# Editing a minibinder against a DUF1934 protein

The target was a DUF1934 domain-containing protein from Bacillota: MELKNGTPIVVKVETIRKQDGEVSKYTENFNGQYVKMGSNIYLRYQEKHDQHEDATVTFKITDDGEVQLNRQQGEMKMRLYFASQKRVSTTYKTPYGVIPIETLTNKINISKKDMPISAKVEVDYLLYSQEKIVGEYKIRLQFTA

The starting design was a helical minibinder of 68 residues: SNPRILIAVAYLLRYVIPEQVLLLPRAVAKVLEEYSEEEIDRRFGSEESVEEFFRIVRKEVEEELRKQ

Predicted complex (target, then binder):
């Protein structure tokens, strides 16, 4: 699902996960769309799959430096909120029910440029389920329009 | 509704990378459908048997996710 009237972009996304002393890193480039609506920036791209629905990923970036991450694939939906040094409750929705989750955001850095239009977003966070740590994550996202 | 699938998904979240998280419910459901309801009932009948079951299911779910 594409953003209406969005500008085509290439988004490089790196996710780093640390859990129980193990570190894993996932890096991929995506073709997506960029839209600015008022003071908010939206980035949307698809993660392609052969035997499943594509996963739709949307980043919302506010002018006060907060970030929302929505991931949806079929009936599964995860919404994450990132606000500096805040613990925010949200949900992981599945066809079998809803799992309460929380994020604690340790770091958010957003930098933007106009020539060419580009941005870099850095988010470091902890994910919790049932008051226990699921993992420690870092997102490094960048695009150039 | 299948609350046992949901419980297993919640338990296994810590063992999957973010890119696989949205596929986890399907992998868990596929793995658990290979067990009879009677065996599921026995496994969920005590805390010790549930924990042993989740260790087994974790490995099967990791393998299922690897195929996808």
């Amino acid at each position: 699902m594409e953003l209406k009237n969005g500008t085509p972009i290439v988004v490089k996304v790196e996710t780093i996960r640390k859990q129980d002393g193990e570190v894993s890193k996932y890096t991929e480039n995506f073709n997506g769309q960029y839209v600015k609506m008022g003071s908010n920036i939206y980035l949307r791209y698809q993660e392609k799959h052969d035997q499943h629905e594509d996963a739709t990923v949307t980043f919302k970036i506010t002018d006060d430096g907060e970030v929302q991450l929505n991931r949806q694939q079929g009936e599964m939906k995860m919404r994450l909120y990132f606000a500096s040094q805040k613990r925010v409750s949200t949900t992981y929705k599945t066809p079998y029910g809803v799992i309460p989750i929380e994020t604690l955001t340790n770091k958010i850095n957003i930098s933007k440029k106009d020539m060419p239009i580009s941005a870099k977003v850095e988010v470091d966070y902890l994910l919790y389920s049932q008051e226990k740590i699921v993992g420690e994550y870092k997102i490094r996202l960048q695009f150039t329009a | 509704s299948n609350p046992r699938i949901l419980i297993a998904v919640a338990y296994l979240l810590r063992y999957v990378i973010p890119e696989q998280v949205l596929l986890l419910p399907r992998a868990v459901a596929k793995v658990l459908e290979e067990y009879s309801e009677e065996e599921i009932d026995r496994r969920f009948g005590s805390e010790e048997s549930v924990e042993e079951f989740f260790r087994i299911v974790r490995k099967e779910v990791e393998e299922e996710l690897r195929k996808q």

The site lay mostly on the target's strands. Binder helix 1 met target Tyr96, Ile99 and Val134, while helix 2 covered target Met76, Met78 and Tyr92 and reached the polar His52 and Glu53. All structures and outcomes described here came from model predictions, with none measured by experiment.

Each candidate was made by editing the best binder so far, called the reference, and was compared with it.

## 1. Ile17 to Lys, Glu19 to Ile

With Ile17 changed to Lys and Glu19 to Ile, computed binding went down sharply. The binder's loop residue Ile17 had only grazed target Arg17 and Ser24, while Glu19 had rested against target Tyr26. Lysine may have been repelled by the arginine, but no reliable pose emerged to check this. The starting design remained the reference.

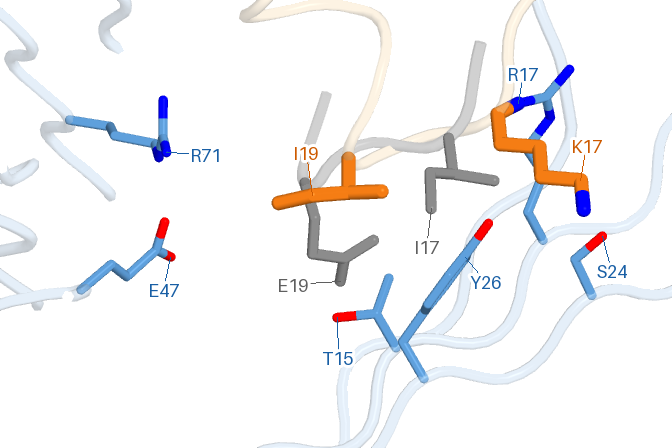
Glu19 to Ile and Ile17 to Lys near target Arg17, Ser24 and Tyr26, with old side chains gray, new ones orange and target residues blue. Dashes in these pictures mark polar contacts in a single prediction; the description keeps to bonds found in a majority of the models.

## 2. Leu22 to Ile, Ala29 to Ser

Leu22 to Ile with Ala29 to Ser was predicted to weaken binding greatly. In helix 2, Leu22 had nestled among target Arg71, Gln72, Gln73, Met76 and Tyr92, and Ala29 had touched target Tyr96. The candidate could not be placed with confidence. Isoleucine's branch near the backbone, or serine's polarity, may have spoiled the packing.

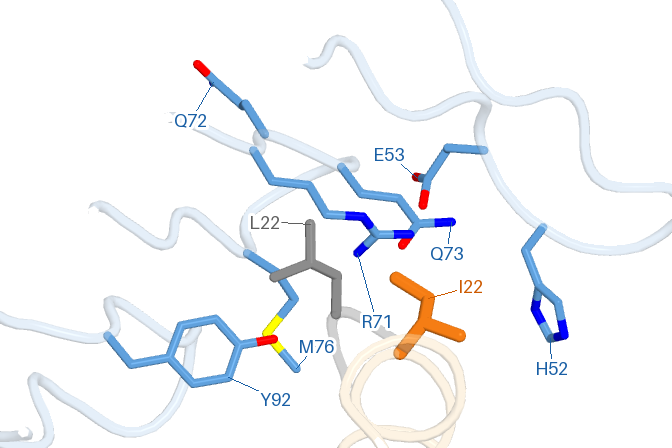
Leu22 to Ile among target Arg71, Gln73, Met76 and Tyr92.

## 3. Tyr15 to Ser, Arg26 to Tyr

The candidate carrying Tyr15 to Ser and Arg26 to Tyr was expected to be a much weaker binder. Tyr15 had hardly reached target Arg17, whereas Arg26 had made a hydrogen bond to target His52 and a salt bridge to Glu53. Neutral tyrosine cannot replace that bridge, one possible reason why no convincing complex formed.

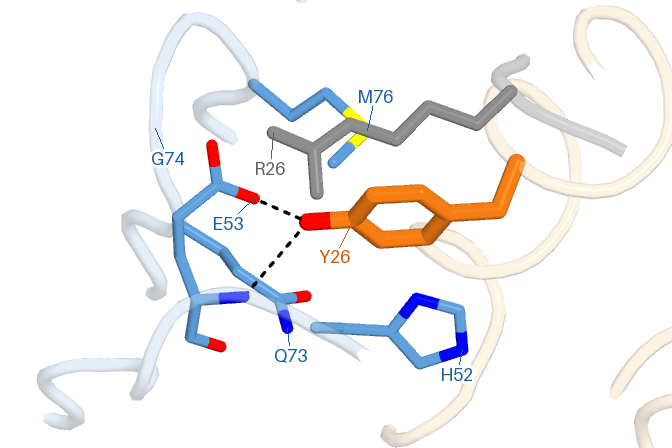
Arg26 to Tyr beside target His52, Glu53 and Met76.

## 4. Asn2 to Asp, Val21 to Gln, Gly45 to Ala, Arg55 to Lys

Together, Asn2 to Asp, Val21 to Gln, Gly45 to Ala and Arg55 to Lys were predicted to strengthen binding, and this candidate became the reference. In helix 2, Gln21 kept valine's packing against target Met78 and its backbone hydrogen bond to Tyr92, and added a hydrogen bond to target Tyr137. Glutamine suits such a spot, having a nonpolar stem and a polar tip.

Asp2 made a backbone-to-backbone hydrogen bond with target Tyr96, which Asn2 had only brushed. Positions 45 and 55, in helices 3 and 4, stayed out of the interface. Elsewhere, binder Leu22 gained contact with target Met78, binder Arg26 formed a salt bridge with target Glu75, and binder Pro18 left target Thr15. The new hydrogen bonds plausibly helped, but no edit was tested alone.

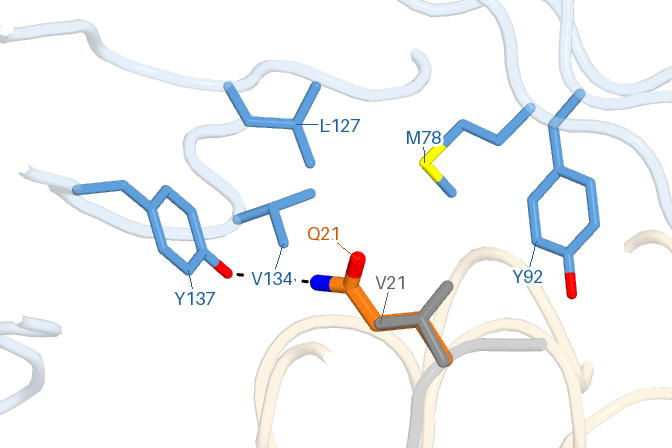
Val21 to Gln beside target Met78, Tyr92 and Tyr137.

## 5. Leu13 to Trp, Glu19 to Ala, Leu23 to Glu, Arg26 to Lys

Combining Leu13 to Trp, Glu19 to Ala, Leu23 to Glu and Arg26 to Lys was predicted to be very harmful. Leu13, in helix 1, had packed against target Tyr92 and Val134, and Leu23 against target His52 and Gln73. Tryptophan may have been too bulky, but with several interface residues changed and no dependable pose, the cause stayed open.

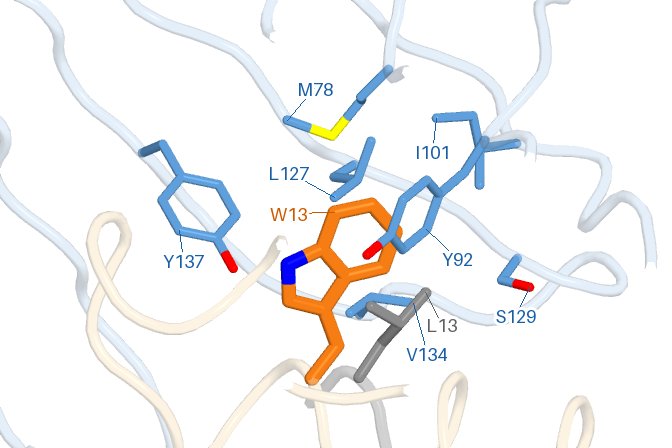
Leu13 to Trp near target Tyr92, Leu127 and Val134.

## 6. Leu6 to Asp, Leu13 to Val

After Leu6 to Asp and Leu13 to Val, computed binding went down steeply, and the binder's placement became uncertain. Leu6 had lain against target Tyr96, Gly97 and Ile99. Burying a charged aspartate there would probably be costly, and the shorter Val13 may have fallen short of target Tyr92 and Val134.

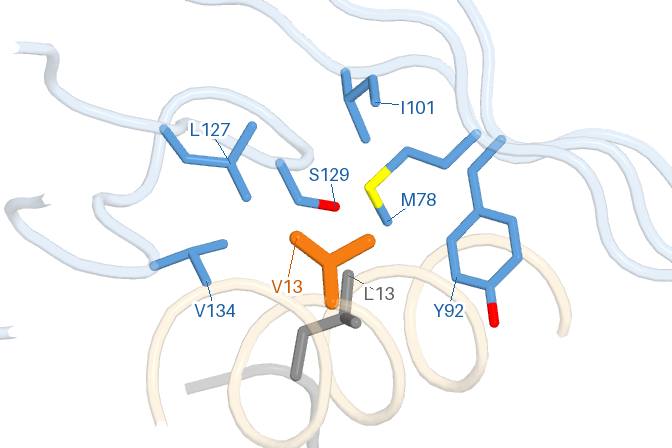
Leu13 to Val, laid onto the earlier design's pose, near target Tyr92 and Val134.

## 7. Leu6 to Phe, Gln68 to Val

With Leu6 to Phe and Gln68 to Val, the design was predicted to bind far worse. Phe6 still met target Gly97 and Ile99 but traded Tyr96 for Val98, and the terminal Val68 lost glutamine's contact with target His52. Binder Ser1 now leaned on target Tyr96, while binder Asp2 lost its hydrogen bond there and binder Arg26 its bridge to target Glu75. The larger ring may have displaced helix 1, although either edit could have contributed.

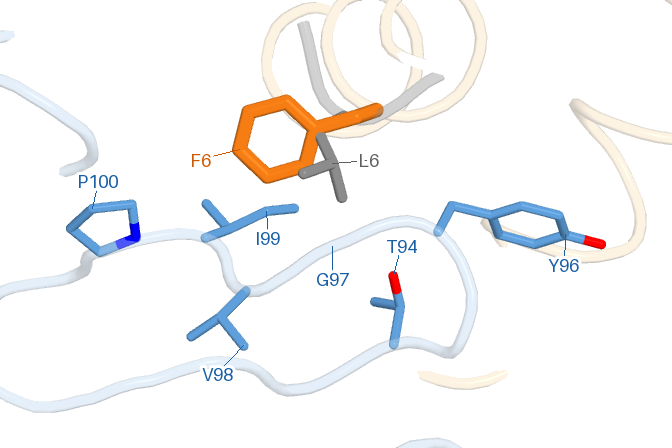
Leu6 to Phe beside target Tyr96, Gly97, Val98 and Ile99.

## 8. Leu13 to Gln, Arg14 to Glu, Leu23 to Lys, Pro25 to Asn

Leu13 to Gln, Arg14 to Glu, Leu23 to Lys and Pro25 to Asn were jointly predicted to weaken binding severely, leaving no trustworthy pose. Arg14 had formed a salt bridge with target Asp20, which glutamate would tend to repel. The other edits put polar groups where nonpolar side chains had packed, perhaps compounding the loss.

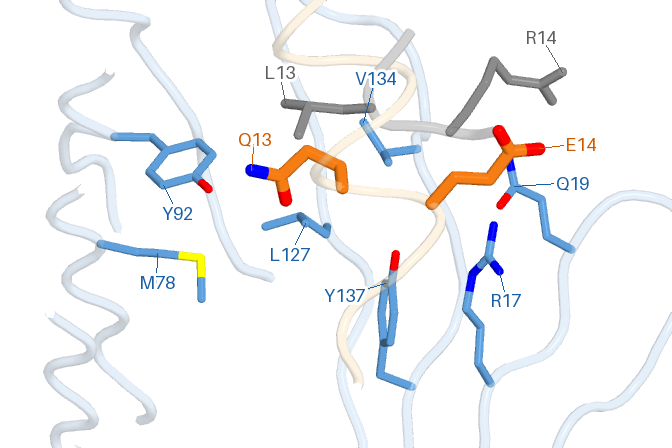
Arg14 to Glu and Leu13 to Gln near target Arg17, Gln19, Tyr92 and Val134.

## 9. Arg14 to Met, Pro25 to Thr

Arg14 to Met with Pro25 to Thr was expected to give a far weaker binder. Pro25, in helix 2, had sat against target Met76, Tyr92, Thr94 and Tyr96. No clear binding mode remained. Threonine may have suited this largely nonpolar patch poorly, and methionine lacked the charge to pair with target Asp20.

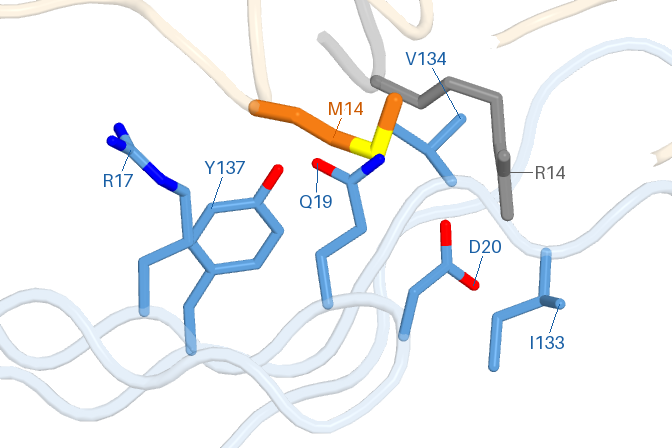
Arg14 to Met near target Arg17, Gln19, Asp20 and Val134.

## 10. Ala10 to Gly, Pro25 to Leu

Changing Ala10 to Gly and Pro25 to Leu sent computed binding far down, with no settled pose. Ala10 had only skimmed target Ile99, Ser129 and Gln130, but glycine could have loosened helix 1. Leucine kept position 25 nonpolar, so any harm there more likely came from size or shape.

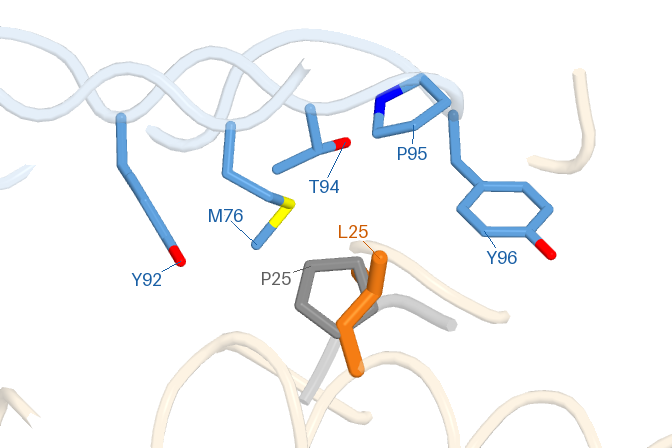
Pro25 to Leu against target Met76, Tyr92, Thr94 and Tyr96.

## 11. Ser1 to Lys, Lys67 to Leu

Ser1 to Lys with Lys67 to Leu was predicted to be harmless but brought no clear gain, so the reference was kept. Lys1 lost serine's backbone hydrogen bond with target Tyr96, and binder Asp2 lost its own, suggesting that these bonds were dispensable. Leu67, like the lysine before it, only brushed the target around Gln51.

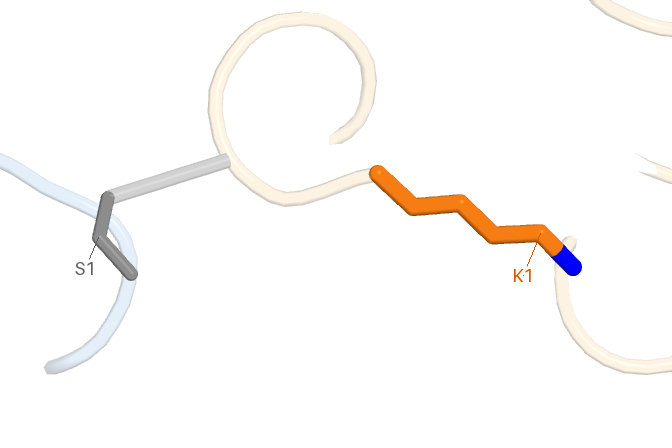
Ser1 to Lys, with the old binder laid onto the new pose and no target residue near enough to draw.

## 12. Tyr15 to Glu, Pro25 to Ile

The pairing of Tyr15 to Glu and Pro25 to Ile was predicted to be strongly harmful and yielded no credible complex. Isoleucine may have fitted poorly where proline's compact ring had met target Tyr92 and Tyr96. Tyr15 had scarcely touched target Arg17, so contacts did not explain any part it played.

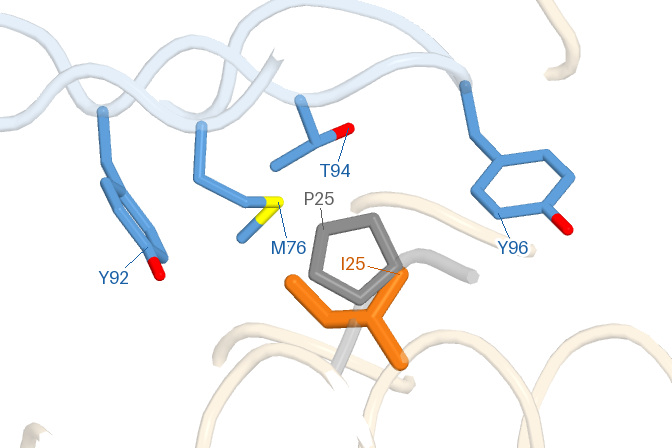
Pro25 to Ile beside target Met76, Tyr92, Thr94 and Tyr96.

## 13. Ile5 to Val, Arg14 to Met, Glu19 to Gly, Leu22 to His

A candidate with Ile5 to Val, Arg14 to Met, Glu19 to Gly and Leu22 to His was predicted to bind much worse and could not be reliably positioned. Ile5 had rested on target Tyr96, and Leu22 on a patch including target Met76 and Met78. Poorer packing, the missing charge at position 14 or a flexible glycine in helix 2 could each have mattered.

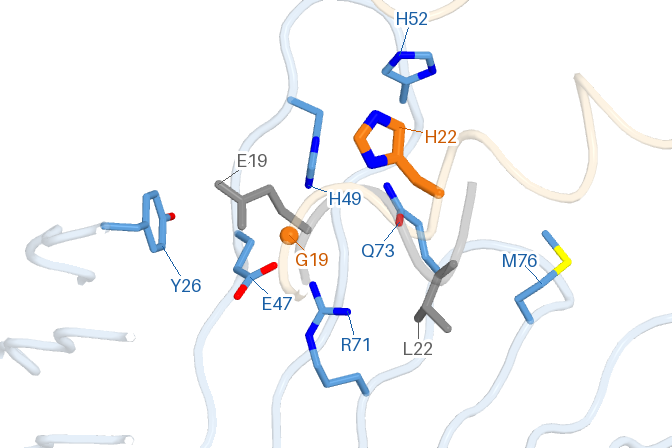
Leu22 to His and Glu19 to Gly, laid onto the earlier design's pose, near target Tyr26, Arg71 and Met76.

## 14. Tyr15 to Asp, Glu19 to Tyr

With Tyr15 to Asp and Glu19 to Tyr, computed binding went down heavily, and the pose was unresolved. Tyrosine at position 19 may have crowded target Tyr26. Alternatively, binder Tyr15 may have supported the binder's own fold, since its contact with the target was slight.

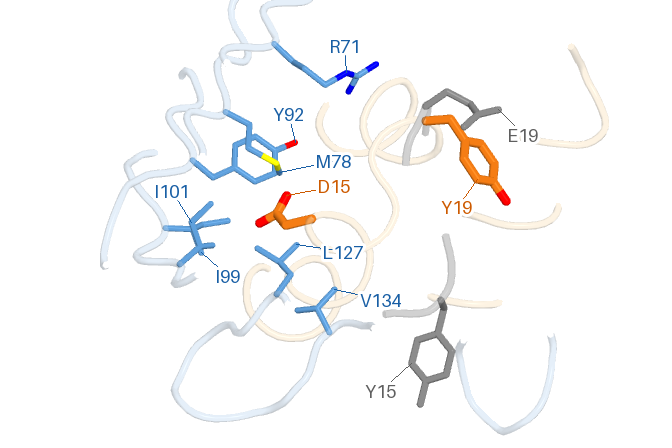
Glu19 to Tyr and Tyr15 to Asp, laid onto the earlier design's pose, with target Arg71, Met78 and Tyr92.

## 15. Glu19 to Gln, Leu65 to Asn

Glu19 to Gln with Leu65 to Asn was predicted to weaken binding greatly, with no well-defined complex. Glutamine resembles the glutamate that had met target Tyr26, and Leu65 had made no lasting target contact, so contacts explained little. The lost charge may have mattered, or asparagine may have destabilized helix 4.

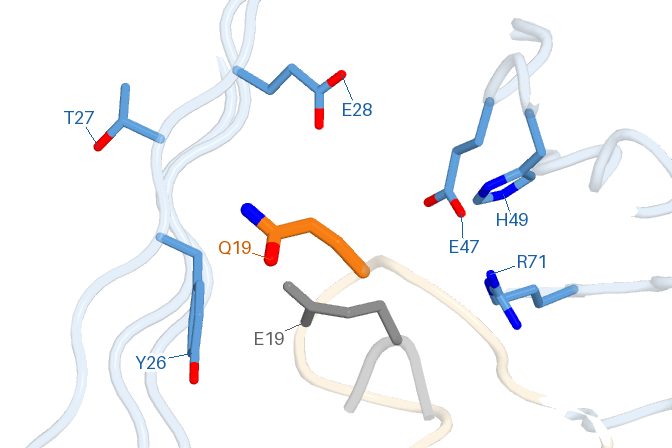
Glu19 to Gln near target Tyr26, Glu47 and Arg71.

## 16. Ile7 to Glu, Glu63 to Ala

Ile7 to Glu with Glu63 to Ala was predicted to be helpful, and the candidate became the reference. Neither position, in helices 1 and 4 respectively, held a steady target contact before or after. Contacts therefore did not explain the gain, which may have come through the binder's fold or charge distribution.

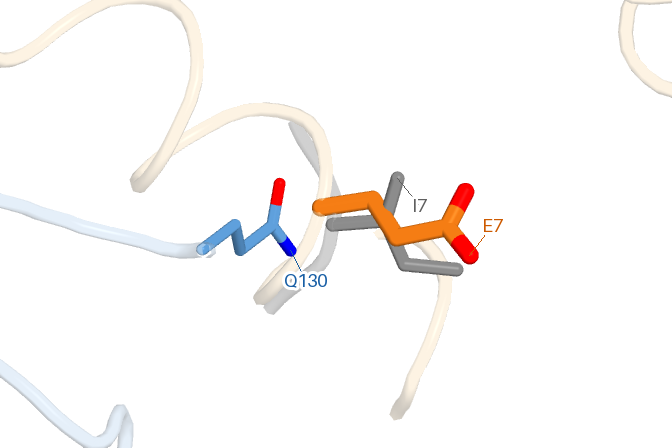
Ile7 to Glu with target Gln130.

## What the target wants from a binder

Candidate 16, which also carried the edits of candidate 4, was the best overall and was predicted to bind far better than the start: SDPRILEAVAYLLRYVIPEQQLLLPRAVAKVLEEYSEEEIDRRFASEESVEEFFKIVRKEVEAELRKQ

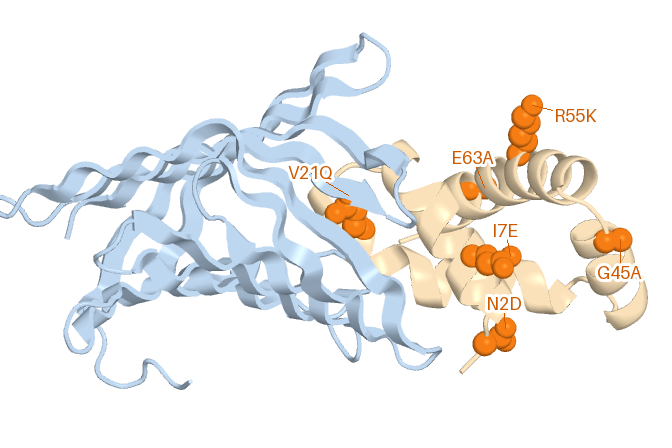
The final complex, with the target pale blue, the binder pale orange and side chains that differ from the start as orange spheres.

The predictions favored aliphatic side chains at binder positions 5, 6, 9 and 13, facing target Tyr96, Ile99, Tyr92 and Val134. In helix 2, they favored Leu22 and the compact Pro25 against target Met76 and Tyr92, with Gln21 hydrogen-bonding to target Tyr137. Around this core, binder Arg14 and Arg26 supplied positive charges for target Asp20 and Glu53. Binder Glu19 also appeared worth keeping, although it ended near the like-charged target Glu47.

The predictions disfavored candidates that resized the interface leucines or made them polar, removed either arginine, or replaced binder Tyr15, Glu19 or Pro25. Because every candidate combined edits, these preferences at single positions remained inferences.